Nanobody variants against the PpiC domain of Burkholderia thailandensis SurA

An aspartate in a surface loop marked the binding site on the PpiC domain of the chaperone SurA from Burkholderia thailandensis. Both CDR1 and CDR3 of the starting nanobody reached it, and the site also took in an arginine, a short helix and a hydrophobic patch. Nothing was measured in a lab: all structures were computed, and every outcome was judged by a prediction model's score for the interface.

Target sequence: IVQTHVRHILLRVGEGKSESQARQQLIDIRRQIEAGGDFEKFARTYSQDGSASQGGDLGWISPGETVPEFERAMNALQDGQVSNPVRTEYGYHLIQVLG

Starting nanobody: QVQLQESGGGLVQPGGSLRLSCAASGFTFSDYYMSWVRQAPGEGREWVSDINWNGAITFYADSVKGRFTIARDNVKNTLYLLMDSLKSDDTAVYYCAREETGSRISRRPKYHWGQGTQVTVSS

Backbone model:
């Protein structure tokens, strides 16, 4: 079984934040990370998942552990790559594979 | 070991107020999202409210919005639920829950649960 080390930033939708606002905010964050910004700091500041205090770190993820949309996006990334915003039932995610 | 101990429940009349507390130990409380979840007799568990690790962001179920307030004290390692304008429909066992890392990506979210405290709203 192959595991993937991954981190993410989640923005929830429906608590005063529209789909387009969540997606656009993650696009802005991704651009800043690609320009040298600190993914962990953005996760601590913005992420609305319990991993936020850990810099977005989800540890090593096994096949079948996550919802399908997240898994498909994670599996399409190269090591170090940050995804475009990914929609799941939980909201919008930026995903980065670390190994 | 992770321990969550709720208190502050009881019998209250409709329109009344209660403050629930949850004492946390065995983990770094300030690292985790915390939740209140309730279970009415014969029902499944119903999510009530979440609060992020530093207290800056809160979420509420529509059924409690405007009446309940979630809060945390990271110095005292305590989670609170302030309940106002209580209704008979709020009768339930209220559980403090620690959200495990990654619950918001999981097919099977995991929580650590407290023992629960009974809230009964009856005239």
């Amino acid at each position: 079984i192959v595991q993937t080390h991954v981190r993410h930033i989640l923005l929830r939708v429906g608590e005063g934040k529209s789909e387009s606002q969540a997606r656009q905010q993650l696009i802005d964050i991704r651009r800043q990370i690609e320009a040298g910004g600190d993914f962990e700091k953005f996760a601590r500041t913005y992420s609305q998942d319990g991993s936020a205090s850990q810099g977005g770190d989800l540890g090593w993820i096994s096949p079948g552990e996550t919802v399908p949309e997240f898994e498909r996006a994670m599996n399409a990334l190269q090591d170090g790559q940050v995804s475009n915003p990914v929609r799941t039932e939980y909201g919008y995610h930026l995903i980065q594979v670390l190994g | 070991q992770v321990q969550l101990q709720e208190s502050g429940g009881g019998l209250v009349q409709p329109g009344g107020s209660l403050r629930l507390s949850c004492a946390a130990s065995g983990f770094t409380f300030s690292d985790y999202y915390m939740s209140w979840v309730r279970q009415a007799p014969g029902e499944g568990r119903e999510w009530v409210s979440d609060i992020n690790w530093n207290g800056a962001i809160t979420f509420y179920a529509d059924s409690v919005k405007g009446r309940f307030t979630i809060a945390r004290d990271n110095v005292k390692n305590t989670l609170y639920l302030l309940m106002d304008s209580l209704k008979s429909d709020d009768t339930a066992v209220y559980y403090c829950a620690r959200e495990e890392t990654g619950s918001r990506i999981s097919r099977r979210p995991k929580y650590h649960w407290g023992q629960g405290t009974q809230v009964t709203v009856s005239s």

Residues are numbered sequentially along each chain, with no antibody scheme. At the start, nanobody Tyr33 and Arg104 lay against that aspartate, target Asp49. Nanobody Asp50 and Lys65 formed salt bridges with target Arg12 and Glu15, respectively. Each mutant was made from the current lead, the best nanobody up to that point.

The first mutant had aspartate in place of Ser103 and leucine in place of Ile105, both in CDR3, and it ranked worse than the start. Ser103 had grazed target Asp49 and Tyr90, while Ile105 had rested on target Leu58, Thr66 and Phe70. The model could not place the mutant reliably. Repulsion from target Asp49 was plausible, but the two mutations could not be separated.

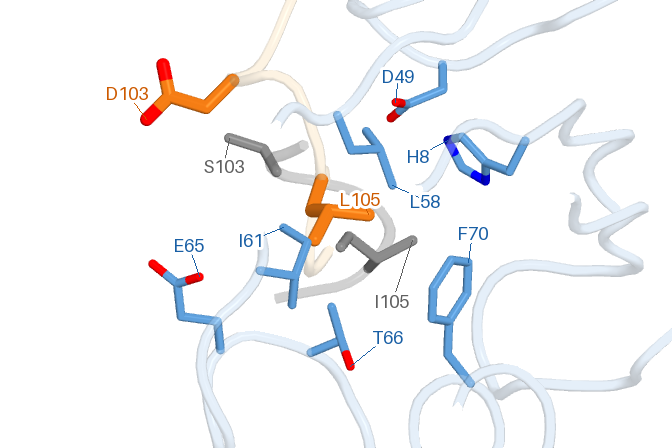
Leucine in place of Ile105 and aspartate in place of Ser103 near target Asp49, Leu58 and Phe70, with old side chains gray, new ones orange and target residues blue. In every panel, a dashed line is a polar contact in that particular model; the text follows the consensus of the predictions, so the two can differ.

Lysine in place of Thr101, leucine in place of Ile105 and tryptophan in place of Arg107 made a mutant that was inferior by the score. Thr101 had touched target Ser51, and Arg107 had hydrogen-bonded to the backbone of target Gly64, Glu65 and Thr66. No dependable pose emerged to show which CDR3 mutation mattered.

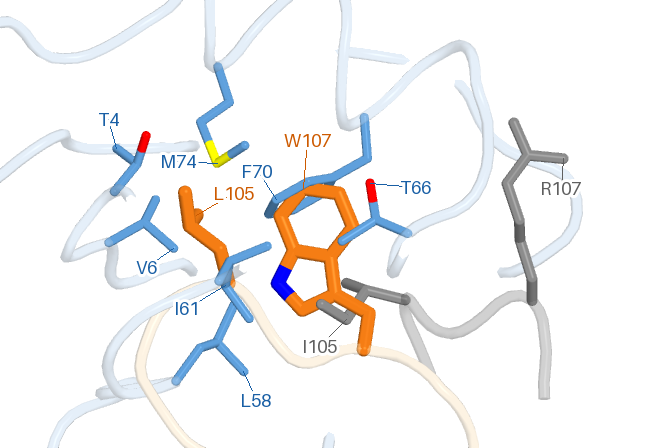
Tryptophan in place of Arg107 and leucine in place of Ile105, laid onto the earlier pose near target Leu58, Thr66 and Phe70.

With only glutamate in place of Arg107, the nanobody was predicted to bind worse. Its position on the target was again uncertain. A glutamate side chain cannot donate hydrogen bonds to backbone carbonyls as arginine can, which may have left it ill suited to target Gly64 and Thr66.

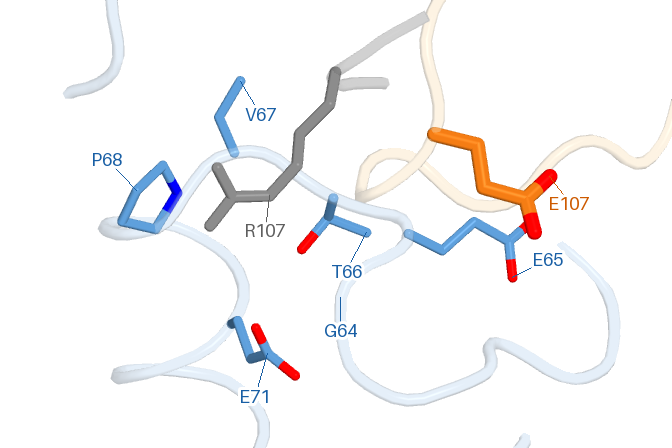
Glutamate in place of Arg107, laid onto the earlier pose near target Gly64, Glu65, Thr66 and Glu71.

Proline in place of Thr101, together with valine in place of Ile105, ranked far better, and this mutant became the current lead. Proline met target Gly50 as well as Ser51. Valine kept the hydrophobic contacts and a backbone hydrogen bond with target Val67, and added target His8 and His93. Nanobody Gly102 also gained a backbone bond to target Asp49. Proline may have stiffened CDR3 while the smaller valine seated more snugly.

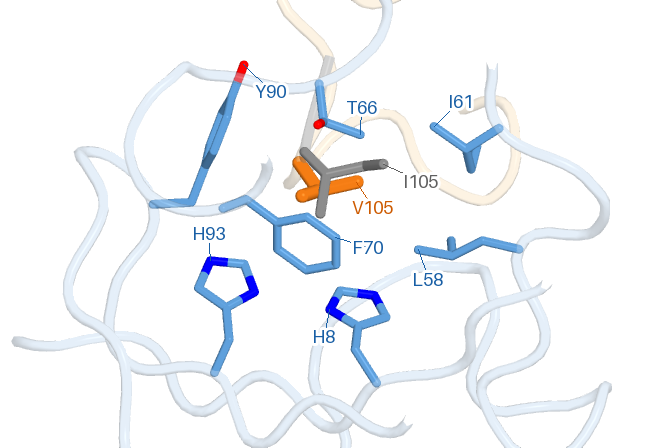
Valine in place of Ile105 among target His8, Leu58, Thr66, Phe70 and His93.

The next mutant combined threonine in place of Tyr33, tyrosine in place of Ser103 and leucine in place of Val105. It was superior by the score, and all three were carried forward. The mutated sites did not explain this, since each lost contacts. Elsewhere, nanobody Trp53 gained a hydrogen bond to the backbone of target Arg44, nanobody Ile57 met target Gln48, and nanobody Glu99 no longer sat near the like charge of target Asp49. These shifts may have outweighed the losses.

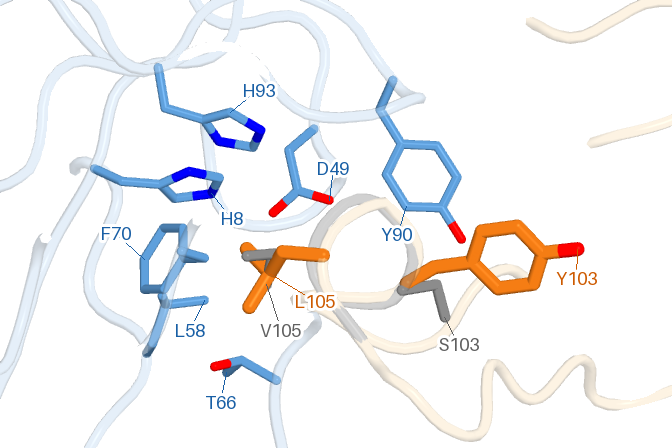
Leucine in place of Val105 and tyrosine in place of Ser103 near target Asp49, Leu58, Phe70 and Tyr90.

In CDR2, asparagine in place of Trp53 and tyrosine in place of Phe59 ranked far worse. Tryptophan had covered target Ala52 and Ser53 and bonded to target Arg44, whereas asparagine only skimmed Ser53. Tyrosine gained a hydrogen bond to target Gln48 but left target Glu15. Losing the ring against the helix was a likely cost.

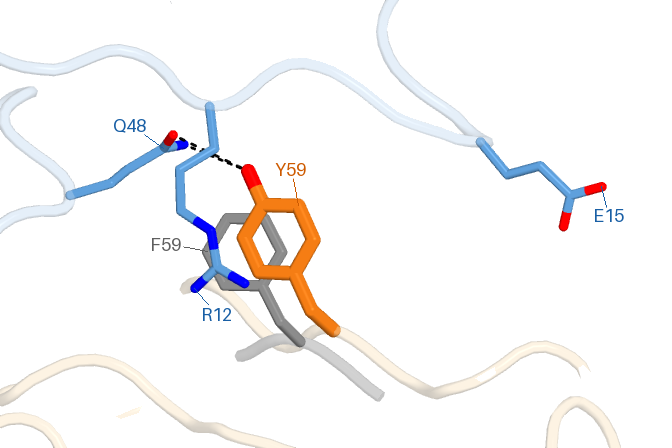
Tyrosine in place of Phe59 beside target Arg12, Glu15 and Gln48.

A mutant with phenylalanine in place of Thr33 and tyrosine in place of Trp53 was predicted to bind better and became the current lead. Where threonine had hardly reached, the CDR1 phenylalanine spread over target Gln48, Asp49, Gly50 and Ala52. Tyrosine preserved tryptophan's contacts. Glycine leaves its backbone exposed, so a flat ring probably suited the surface around target Gly50.

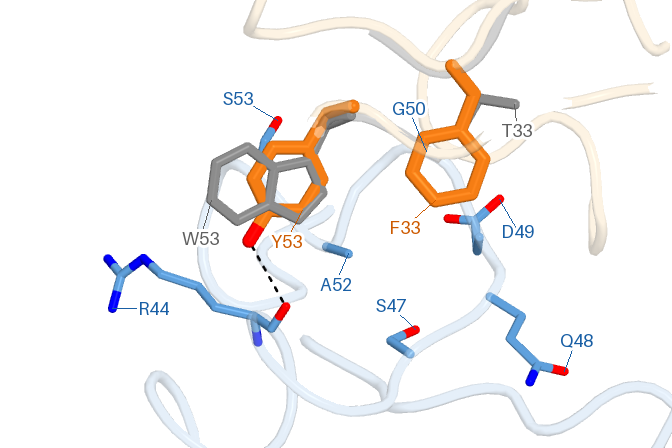
Tyrosine in place of Trp53 and phenylalanine in place of Thr33 near target Arg44, Gly50, Ala52 and Ser53.

Threonine in place of Phe33 and valine in place of Pro109 left the nanobody far less likely to bind, by the model. The ring's packing disappeared, as did proline's faint contact with target Tyr90. Nanobody Tyr103 and Arg104 lost their backbone bonds to target Asp49. Since an earlier lead had carried Thr33, the CDR3 mutation may have shared the blame.

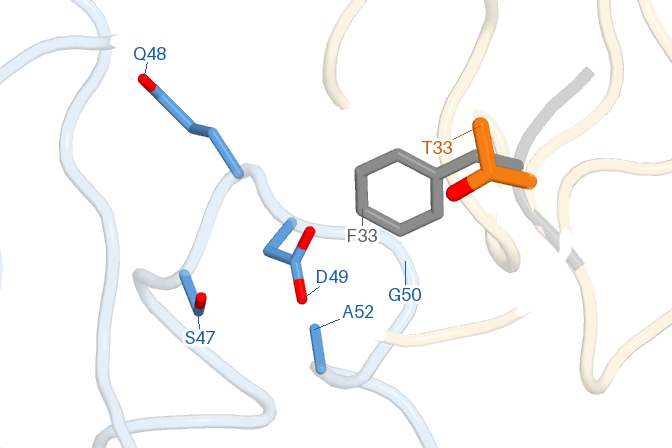
Threonine in place of Phe33 beside target Gln48, Asp49 and Gly50.

Glutamine in place of Tyr53, paired with histidine in place of Arg104, was inferior by the score. Glutamine hydrogen-bonded to target Gly50 and Ser53 but gave up the packing on the helix. Histidine bonded to target Arg12 and Asp49 and removed the close pairing of positive charges. The new polar bonds apparently did not repay what was lost.

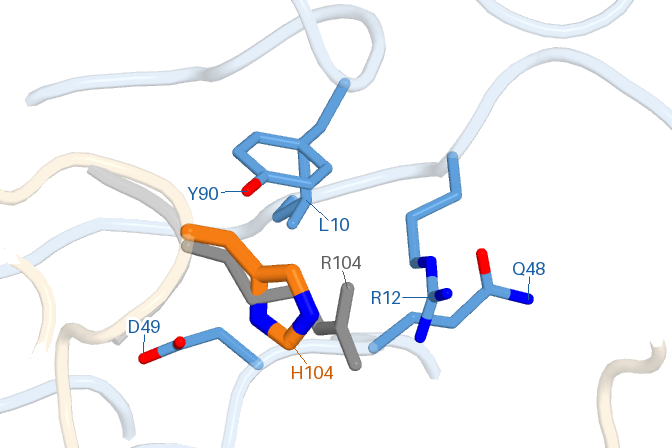
Histidine in place of Arg104 among target Leu10, Arg12, Asp49 and Tyr90.

With tyrosine in place of Phe59 and phenylalanine in place of Arg104, predicted binding was far worse. Phenylalanine stayed against target Leu10, Arg12 and Tyr90 but lost both the packing and the backbone bond to target Asp49. Tyrosine again bonded to target Gln48 and left Glu15. Both mutants with Tyr59 thus fell steeply, though neither isolated it.

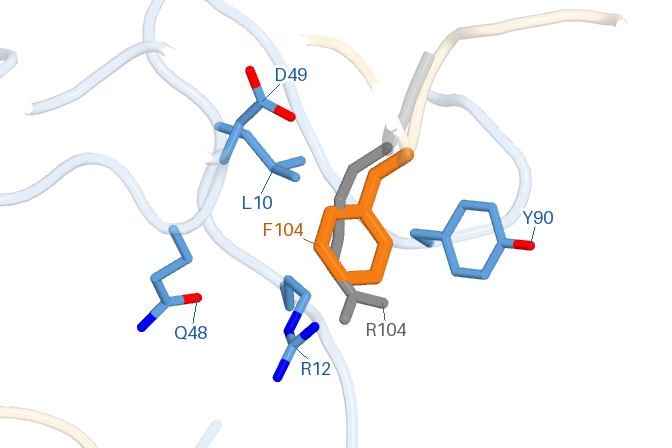
Phenylalanine in place of Arg104 among target Leu10, Arg12, Asp49 and Tyr90.

Asparagine in place of Phe33, on its own, ranked worse. A hydrogen bond to the backbone of target Asp49 replaced the ring's broad contact, suggesting that covering this surface was worth more than the polar bond.

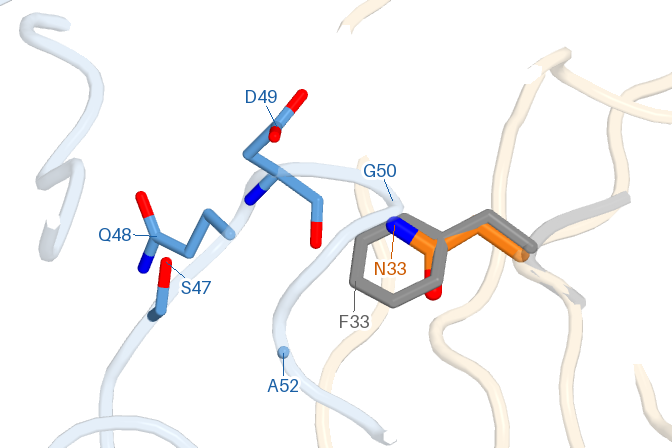
Asparagine in place of Phe33 beside target Gln48, Asp49 and Gly50.

Aspartate in place of Phe33 and tryptophan in place of Tyr53 gave a mutant far inferior by the score. Aspartate contacted only target Gly50 and brought a negative charge toward target Asp49. Tryptophan still lay on the helix but made no bond to target Arg44. As earlier leads had tolerated Trp53, aspartate was the likelier cause.

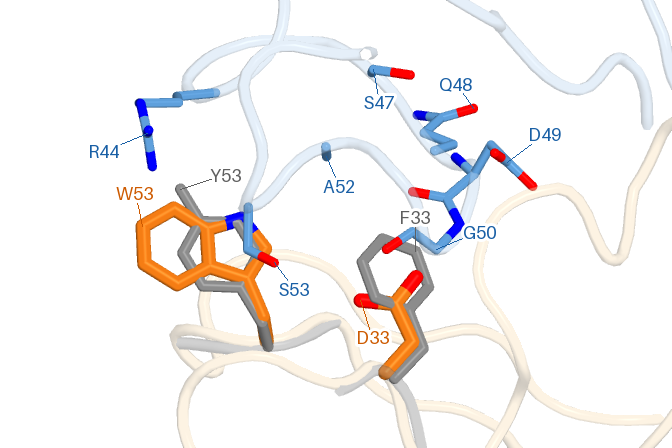
Aspartate in place of Phe33 and tryptophan in place of Tyr53 near target Arg44, Asp49, Gly50 and Ser53.

A mutant carrying asparagine in place of Phe33 and glutamate in place of Arg104 was far less likely to bind, by the model. It yielded no trustworthy pose. The drop exceeded that for asparagine alone, so glutamate probably added harm, perhaps by repelling target Asp49.

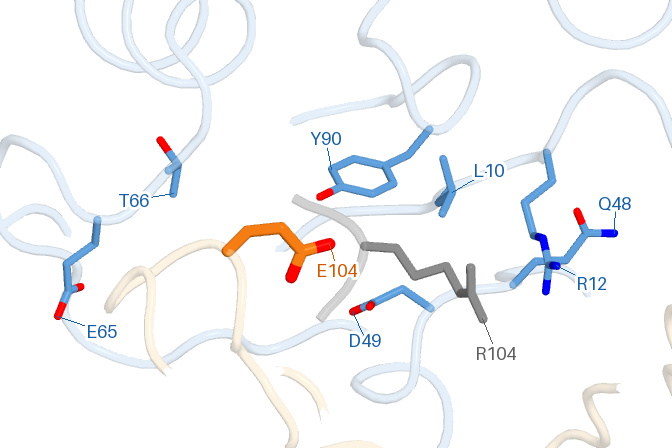
Glutamate in place of Arg104, laid onto the earlier pose near target Arg12, Asp49 and Tyr90.

Valine in place of Leu105, as a single mutation, ranked better and was kept in the current lead. Valine retained leucine's contacts with target His8, Leu58, Thr66 and Phe70 and added target His93, while nanobody Arg107 settled against target Val67. The short, branched side chain seemed to fit this pocket more closely.

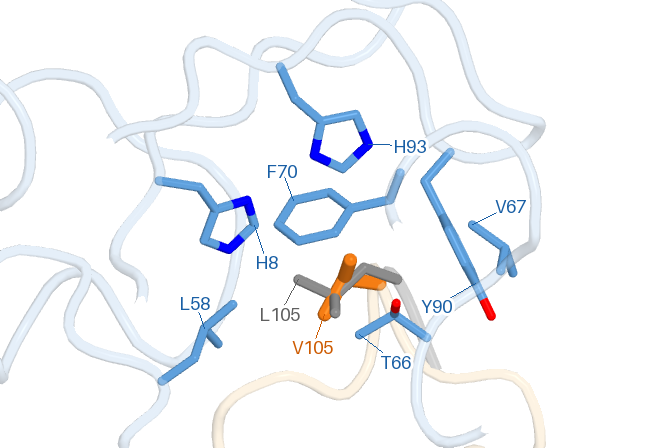
Valine in place of Leu105 among target His8, Leu58, Phe70 and His93.

Aspartate in place of Phe33, combined with isoleucine in place of Val105, was predicted to bind far worse. Aspartate again held only target Gly50, isoleucine missed target His93, and nanobody Tyr103 and Ser106 lost their backbone bonds to target Asp49 and Tyr90, respectively. The result fitted a penalty for acid at position 33, although isoleucine may have contributed.

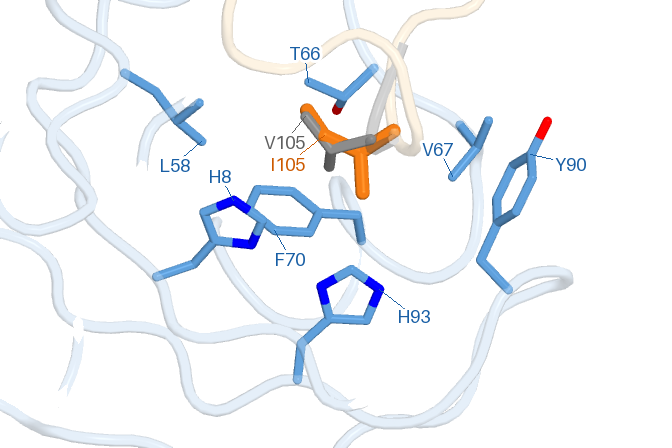
Isoleucine in place of Val105 among target His8, Leu58, Phe70 and His93.

Tryptophan in place of Val105 ranked far worse. The large ring kept valine's contacts, reached target Tyr90 and hydrogen-bonded to target Asp49. However, nanobody Tyr103 lost its bond to that aspartate, and nanobody Ile57 and Arg104 came away from target Gln48 and Leu10, respectively. Overfilling the pocket probably disturbed the rest of the interface.

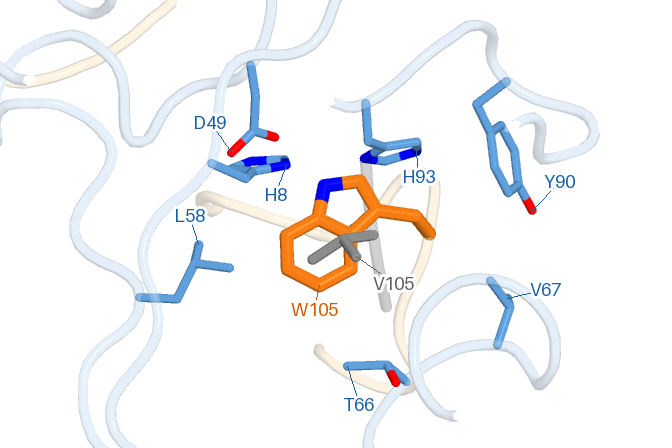
Tryptophan in place of Val105 among target His8, Asp49, Tyr90 and His93.

Alanine in place of Pro101 and asparagine in place of Pro109 proved far inferior by the score. Both prolines had only brushed the target, whereas alanine rested on target Ser51 and asparagine bonded to target Tyr90. Apart from a lost salt bridge between nanobody Arg107 and target Glu71, the contacts explained little. One or both prolines may have held CDR3 in shape.

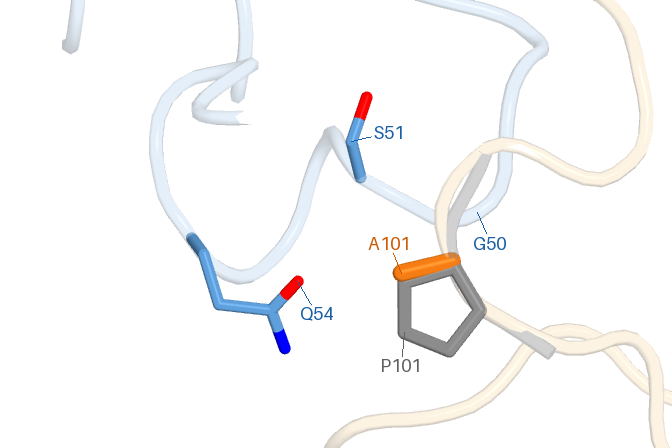
Alanine in place of Pro101 beside target Gly50, Ser51 and Gln54.

Serine in place of Asp50 and proline in place of Tyr103 made binding far less likely, by the model. No reliable complex was predicted. Serine could not keep the CDR2 salt bridge to target Arg12, and proline lacks the amide hydrogen that Tyr103 probably offered target Asp49. Either loss could have mattered.

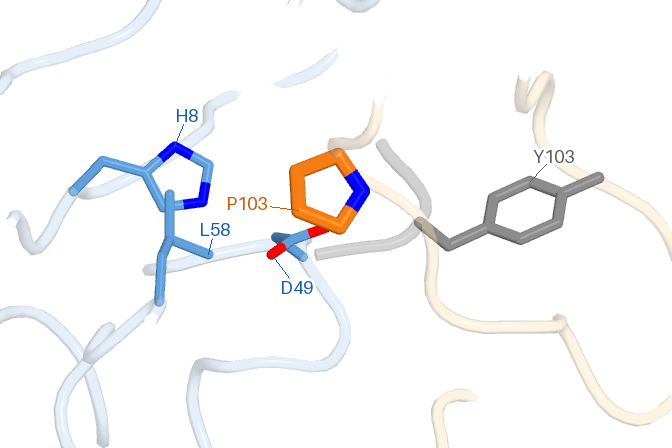
Proline in place of Tyr103 near target His8, Asp49 and Leu58.

With tyrosine in place of Arg104, the mutant ranked about the same, and the current lead stood. Tyrosine kept the packing on target Leu10, Arg12, Asp49 and Tyr90, along with the backbone bond to Asp49, and it hydrogen-bonded to Arg12. A positive charge therefore appeared unnecessary here.

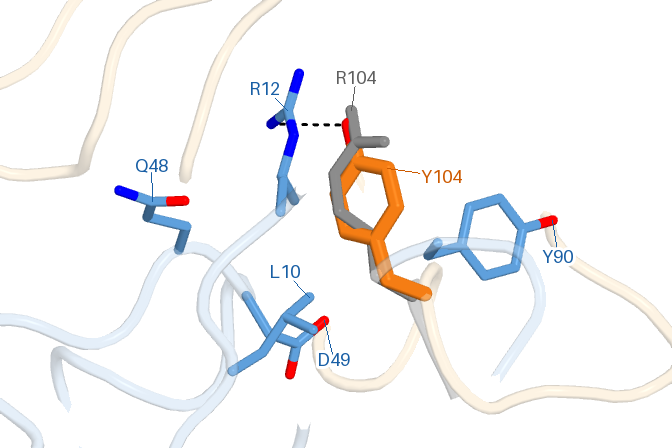
Tyrosine in place of Arg104 among target Leu10, Arg12, Asp49 and Tyr90.

The best design overall had phenylalanine in place of Tyr33, tyrosine in place of Trp53, proline in place of Thr101, tyrosine in place of Ser103 and valine in place of Ile105. It ranked far better than the start, and its interface was predicted with confidence.

Final nanobody: QVQLQESGGGLVQPGGSLRLSCAASGFTFSDYFMSWVRQAPGEGREWVSDINYNGAITFYADSVKGRFTIARDNVKNTLYLLMDSLKSDDTAVYYCAREEPGYRVSRRPKYHWGQGTQVTVSS

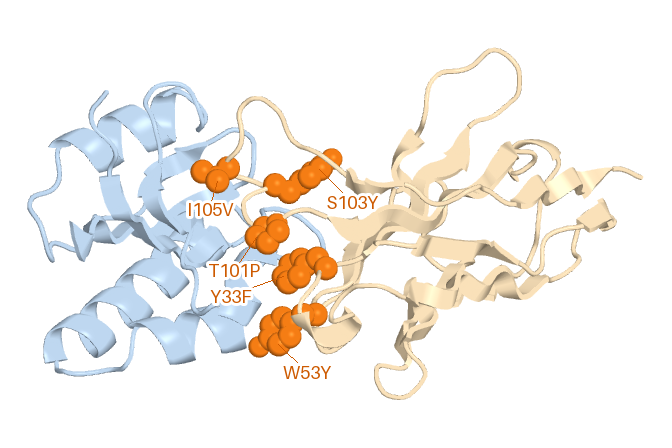
The final complex, with the target pale blue, the nanobody pale orange and side chains that differ from the start as orange spheres.

For this target, the predictions favored a small, branched hydrophobic residue at nanobody position 105, with valine best suited to the pocket formed by target His8, Leu58, Thr66, Phe70 and His93. They favored aromatic rings at positions 33 and 53, over target Gly50 and its helix. Position 104 accepted arginine or tyrosine, both of which kept the packing and backbone bond at target Asp49, and position 107 preferred arginine along the target's Gly64 to Val67 loop. On evidence from combined mutations only, the predictions also favored keeping nanobody Asp50, Phe59, Pro101 and Pro109, and a backbone at 103 free to hydrogen-bond.

The predictions disfavored bulk at nanobody position 105, glutamate at 107 and, less certainly, acids at 33, 103 or 104, near target Asp49. Mutants that traded aromatic packing for the hydrogen bonds of a smaller polar side chain also ranked lower.